User: What surface does this nanobody cover on its target, a peptidyl-prolyl cis-trans isomerase from Bacteroidales?

Target: MYYRKKQKRPNPYKEANEAFLEAKAREEGIVALDNGVLYKVLEKGGGTRTPTPRGIVYVHYTGRLIDGTVFDTTEGEALPALFRVNELIMGWQIALTRMHEGDTWEVYIPAKWAYGATKMDDIPAYSTLVFTMTLVKIER

Starting nanobody: EVQLVESGGGQVETGGSLRLSCQASGSVSSINAMAWFRQRPGKEREFVATIILLVDLPTYGSSVKGRFTISRDNAKSTVYLQMNSLKPEDTAVYYCYARMFLGKSWGQGTQVTVSS

Structure prediction before any mutation:
């Protein structure tokens, strides 16, 4: 008597988001971190400081799904967003603590370091998140 | 999700004062900053003041600096805008705004009218 495995329902969206990361990791200029976060440096800033986990940062960003749909952006806002690093999704913490003041990165965050299987308003479950992020300033 | 409710708008004479309030409800622990914006007749919405809750740091637009004060009451999840020395140019709809990580919320707005 063998165990009958429960047939898992295919999830094409989850599979597409995973495939996007696999393909992105092969592109020129992409740095792959051990945790699965990918990034590409778009512009180096002139700063030498990096945020600490308890640090406070000013960030301009645009967040997109793999199909290019924007779910949030600071473009057109008079002020960058201000955050404490250790209160953000883990993918942001991973990226920010490696960035220098003034850097602009494109960061690719697997769902497990973002919202995982949890659907957020404009972010479906299992989404890979794509951010263009500028670390404008480290407050402290 | 965060909901914002403004109050305290009304009509006041030039040189007078008003105090606006904005009470946040819902996932209020997720709010990183609260702010006031305004939209004057025929103008685009413009920044008035913000308070960054994590560091309790206020910042003001140049046209209101020295006349307006933003403050908060964490026990009530409420921010205030004390508006002193009001001018006709301050006539606008004032909007409360909350910035969260990967999200933002706006209030419905409250009318402030400053008569000559």

Expert: It covers a largely aromatic pocket including the target's Tyr61, Phe83, Trp92 and Phe131, an acidic rim at Asp72 and Glu77, and a hydrophobic patch around Ile56, Leu79 and Leu82. CDR3 meets the pocket and rim, and CDR2 lies on the patch. Numbering is sequential along each chain, without an antibody scheme. All structures and outcomes here are computed predictions rather than measurements, and real binding may differ.

User: Is the N32I+I52L+F101Y+L102M variant predicted to bind the target more strongly?

Expert: No, it is predicted to bind far more weakly. The binder's Phe101 and Leu102 originally occupy the pocket, but this variant has no reliable placement, so contacts cannot single out a cause. The starting design remains the current lead.

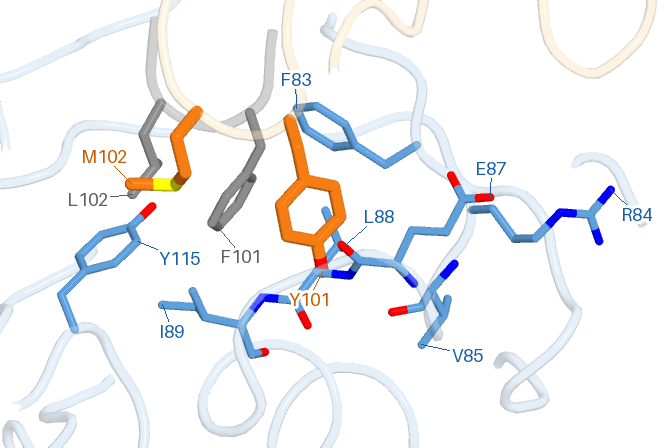
L102M and F101Y, overlaid on the earlier pose near the target's Phe83 and Ile89, with old side chains gray, new ones orange and target residues blue. Each close-up shows one of several predicted models, with close polar atoms joined by dashes; some don't hold up in repeat predictions, and the text doesn't count them.

User: If V55P+F101P were made, would binding suffer?

Expert: Yes, predicted binding would suffer greatly. The mutations replace side chains touching the target's Ile56 and pocket. Proline restricts the backbone and might reshape either loop, but the docking is too uncertain to tell.

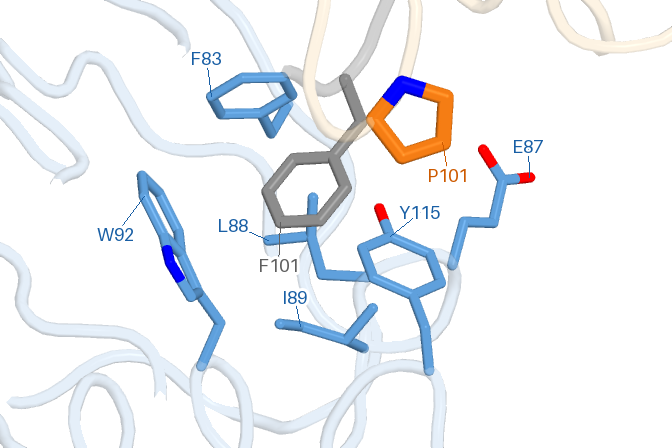
F101P near the target's Phe83, Leu88 and Trp92.

User: Up, down, or flat: how does N32Y+I52V+Y97T+L102V affect binding?

Expert: Down, and sharply, in the prediction. Valine might reach less deeply into the pocket than the binder's Leu102, but with four mutations and no dependable pose, that is a guess.

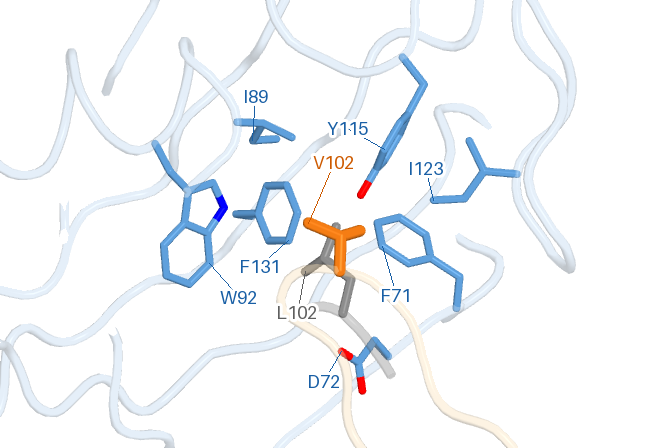
L102V near the target's Phe71, Trp92 and Phe131.

User: Would N32T+I52L strengthen the binder's grip?

Expert: Yes, it strengthens predicted binding and becomes the current lead. The binder's Thr32 rests on the target's Phe83, as asparagine does. Its Leu52 keeps the target's Leu82 and adds Tyr58, while neighboring binder residues Leu54 and Val55 gain packing. CDR2 may sit more snugly, though neither mutation is tested alone.

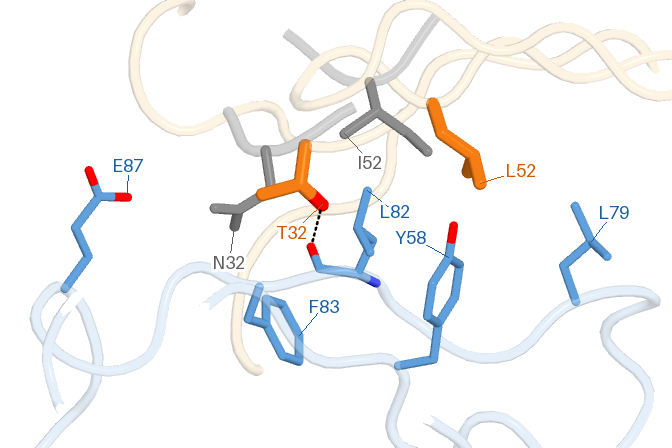
I52L and N32T beside the target's Tyr58, Leu82 and Phe83.

User: Does F101P+L102F make this a better binder?

Expert: Yes, a far better one by prediction, and both mutations carry forward. The binder's Pro101 keeps the target's Phe83 and Leu88 but gives up Ile89 and Trp92. The new Phe102 takes those over and also reaches Phe83, while losing leucine's contacts with Phe71 and Tyr115 and its backbone hydrogen bond to Tyr61. A ring at this position plausibly suits the aromatic pocket. F101P also appears in the second step, so its context evidently matters.

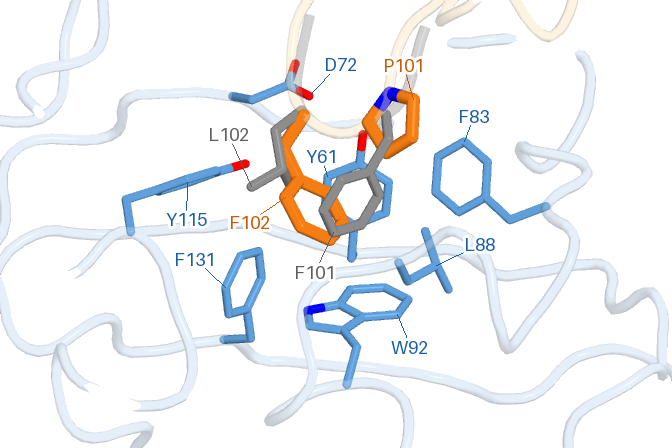
L102F and F101P among the target's Tyr61, Phe83, Trp92 and Phe131.

User: With S30R+G103S, is binding tightened or loosened?

Expert: Seemingly neither, as modelled, so the current lead stays. The binder's Arg30 only grazes the target's Tyr115, where serine has no lasting contact. Its Ser103 retains glycine's hydrogen bond to the target's Asp72, which comes from the backbone.

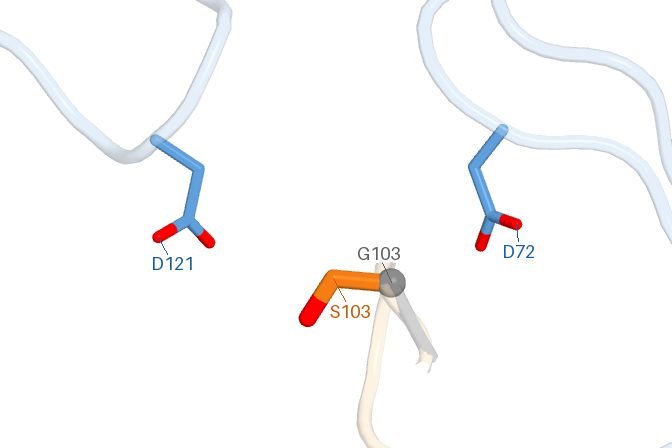
G103S near the target's Asp72 and Asp121.

User: Is G103R+K104M predicted to bind more strongly?

Expert: No, weaker binding is predicted. The binder's Arg103 gains a salt bridge to the target's Asp121, but methionine forfeits lysine's salt bridge to Glu77 and hydrogen bond to the Thr73 backbone. The new charge pair apparently fails to compensate for those losses on the rim.

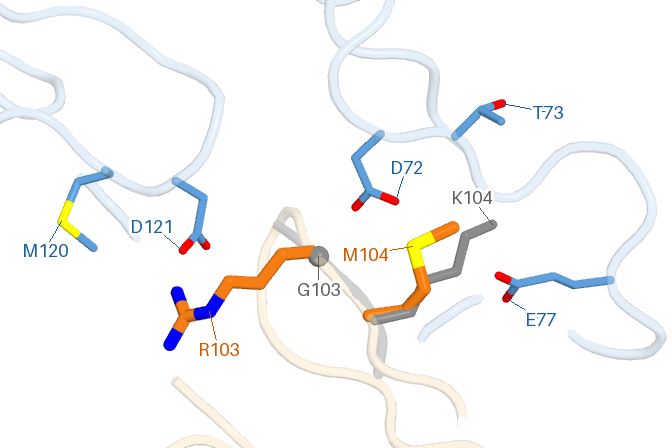
G103R and K104M near the target's Thr73, Glu77 and Asp121.

User: If S30R+L52Y+V55I+G103S were made, would binding suffer?

Expert: No, predicted binding would actually improve, making this the current lead. The binder's Tyr52 keeps the target's Tyr58 and Leu82, adds Leu79 and hydrogen-bonds to the Pro80 backbone. Its Ile55 retains valine's contacts, while its Arg30 and Ser103 now both engage the target's Asp121. Since S30R+G103S alone changes little, the CDR2 mutations probably matter, with tyrosine offering both a broad ring and a polar tip.

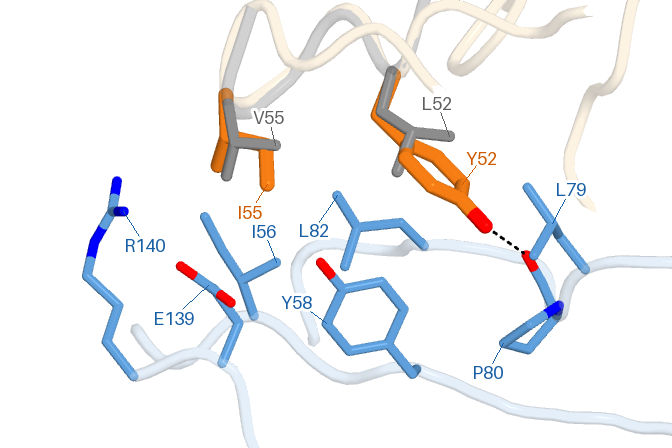
L52Y and V55I beside the target's Tyr58, Leu79, Pro80 and Leu82.

User: Up, down, or flat: what does T32I+R99K do to binding?

Expert: Down, the prediction says. The binder's Ile32 still touches the target's Phe83. Its Lys99 keeps the target's Tyr61 and Asp72 but loses arginine's links to Glu77, Thr73, Ala81 and Phe83. Charge alone seems insufficient here, perhaps because arginine's broad, flat end can serve more partners.

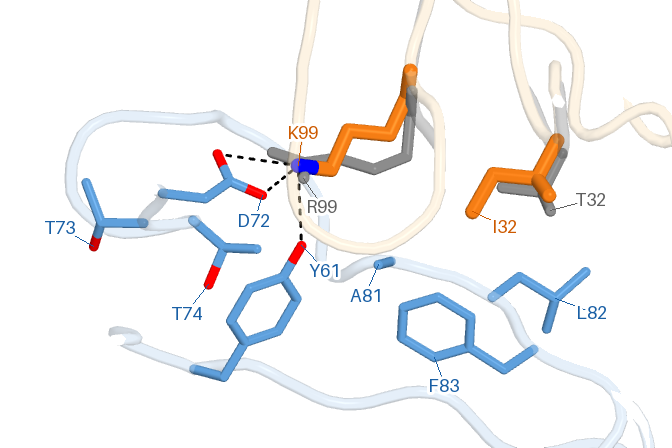
R99K and T32I near the target's Tyr61, Asp72 and Phe83.

User: Would F102I+S103G strengthen the grip?

Expert: No, it weakens the expected grip. The binder's Ile102 picks up the target's Phe71 but loses Phe83, Leu88 and Ile89, suggesting a less well filled pocket. Binder positions 30 and 103 also let go of the target's Asp121, so the cost may be shared.

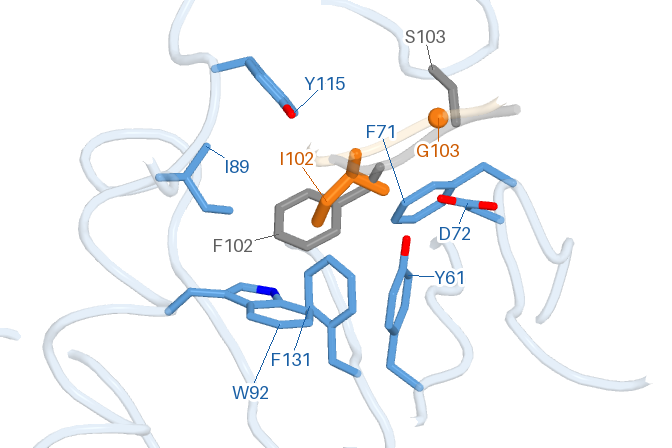
F102I and S103G near the target's Tyr61, Asp72 and Trp92.

User: Does I55G+F102I make it a better binder?

Expert: No, a far worse one, as computed. Isoleucine again covers less of the pocket, and glycine removes the side chain lying against the target's Leu82 and Glu139. The binder's Thr32 and Leu54 also leave the target's Phe83. Loosening pocket and patch together may explain the large drop.

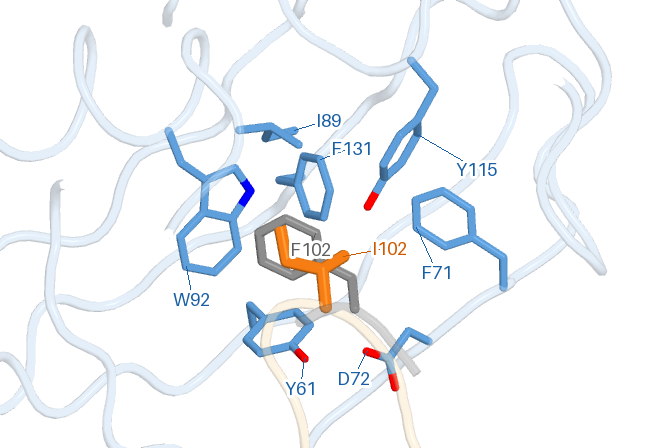
F102I among the target's Ile89, Trp92 and Phe131.

User: With L54W+R99H, is binding tightened or loosened?

Expert: Loosened greatly, by the look of the prediction. The binder's His99, shorter and mostly uncharged, still hydrogen-bonds to the target's Tyr61 but loses the salt bridges to Asp72 and Glu77. Its bulky Trp54 trades the target's Ile56 and Phe83 for Glu87. Either change could contribute.

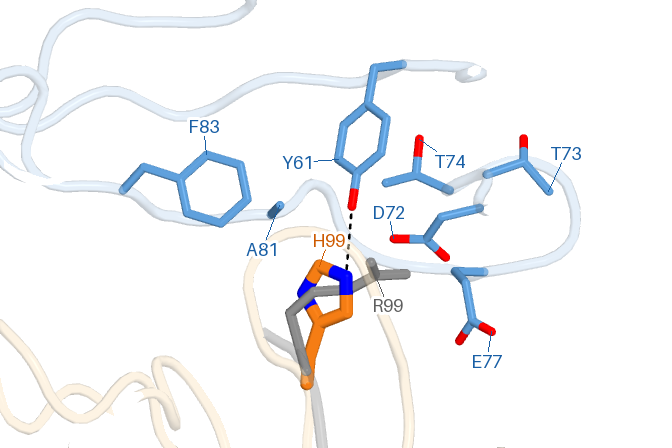
R99H near the target's Tyr61, Asp72 and Glu77.

User: Is Y52N+L54M predicted to bind more strongly?

Expert: No, it is expected to bind more weakly. The binder's small, polar Asn52 keeps only the target's Leu82, losing Tyr58, Leu79 and the bond to Pro80. Its Met54 no longer meets the target's Ile56. Thinner coverage of the hydrophobic patch is the likely reason.

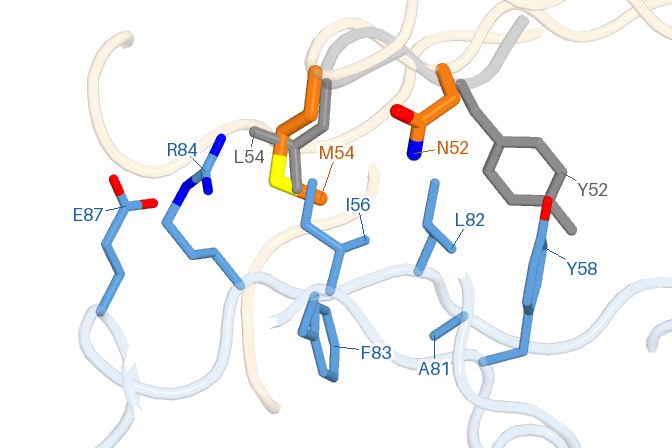
L54M and Y52N beside the target's Ile56, Tyr58 and Leu82.

User: If T32D+L54I+R99K+F102E were made, would binding suffer?

Expert: Yes, modelled binding would suffer badly. No trustworthy arrangement emerges, so the new contacts are unknown. Burying glutamate in place of the binder's Phe102 should be costly, since charges favor water, but this step cannot separate that from the other mutations.

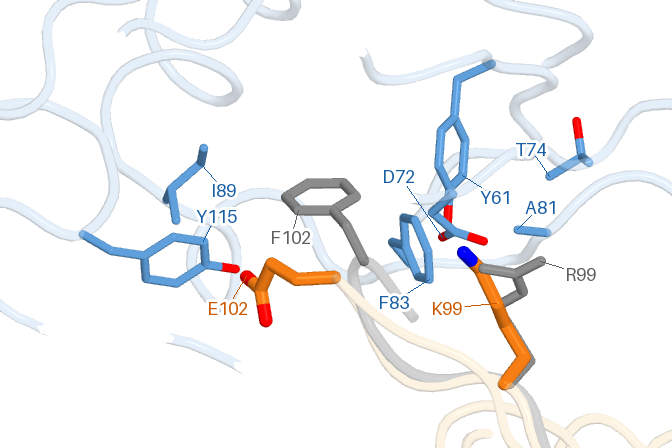
R99K and F102E, overlaid on the earlier pose near the target's Tyr61, Asp72 and Ile89.

User: Up, down, or flat: how does L54S+Y97F+P101L+K104R affect binding?

Expert: Far down, as predicted. The binder's Ser54 loses the target's Ile56 and Phe83 and merely brushes Leu82 and Arg84. Its Phe97, lacking a hydroxyl, loses the hydrogen bond to the target's Glu77. Its Leu101 keeps proline's partners and its Arg104 adds a salt bridge to the target's Asp72, so the first two mutations look the likelier causes.

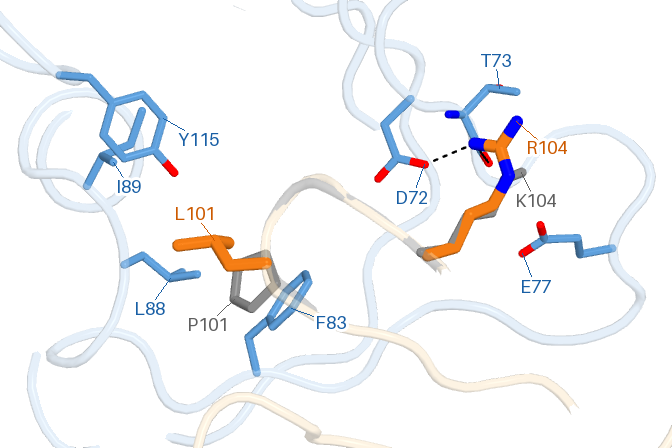
P101L and K104R near the target's Asp72, Glu77, Phe83 and Leu88.

User: Would R30T+K104R strengthen the grip?

Expert: No, predicted binding stays roughly where it is, and the current lead stands. The binder's Arg104 keeps lysine's contacts and adds a salt bridge to the target's Asp72, while binder positions 30 and 103 release the target's Asp121. These changes may cancel, or each may matter little.

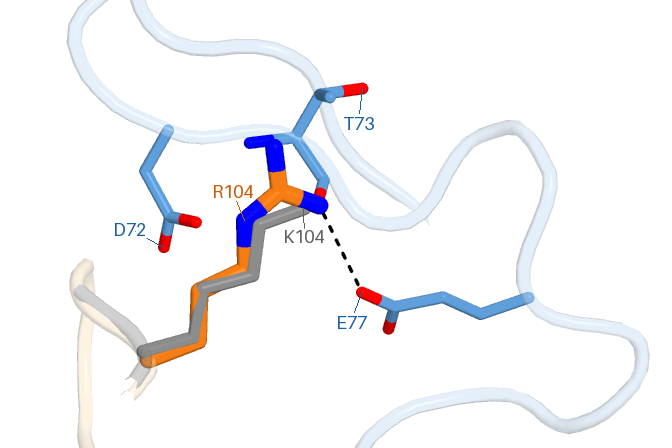
K104R beside the target's Asp72, Thr73 and Glu77.

User: Which design comes out best overall?

Expert: The one from the eighth step, predicted to bind far better than the start. It carries S30R+N32T+I52Y+V55I+F101P+L102F+G103S.

Final nanobody: EVQLVESGGGQVETGGSLRLSCQASGSVSRITAMAWFRQRPGKEREFVATIYLLIDLPTYGSSVKGRFTISRDNAKSTVYLQMNSLKPEDTAVYYCYARMPFSKSWGQGTQVTVSS

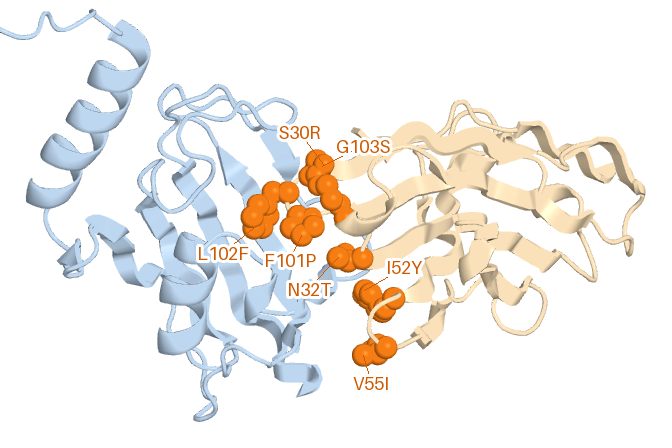
The whole final complex, with the target pale blue, the binder pale orange and side chains that differ from the start as orange spheres.

User: What does this target want from a binder?

Expert: In the pocket, the predictions favor an aromatic ring, supplied by the binder's Phe102 alongside Pro101. Against the acidic rim they favor the binder's Arg99, a lysine or arginine at 104, and possibly the hydroxyl of Tyr97. Over the hydrophobic patch they favor broad packing from its Tyr52, Leu54 and Ile55. Contacts with the target's Asp121 look less decisive.

The predictions disfavor variants with isoleucine or glutamate at binder position 102, lysine or histidine at 99, methionine at 104, or small residues at 52, 54 or 55. Every step combines mutations, so each of these preferences is an inference.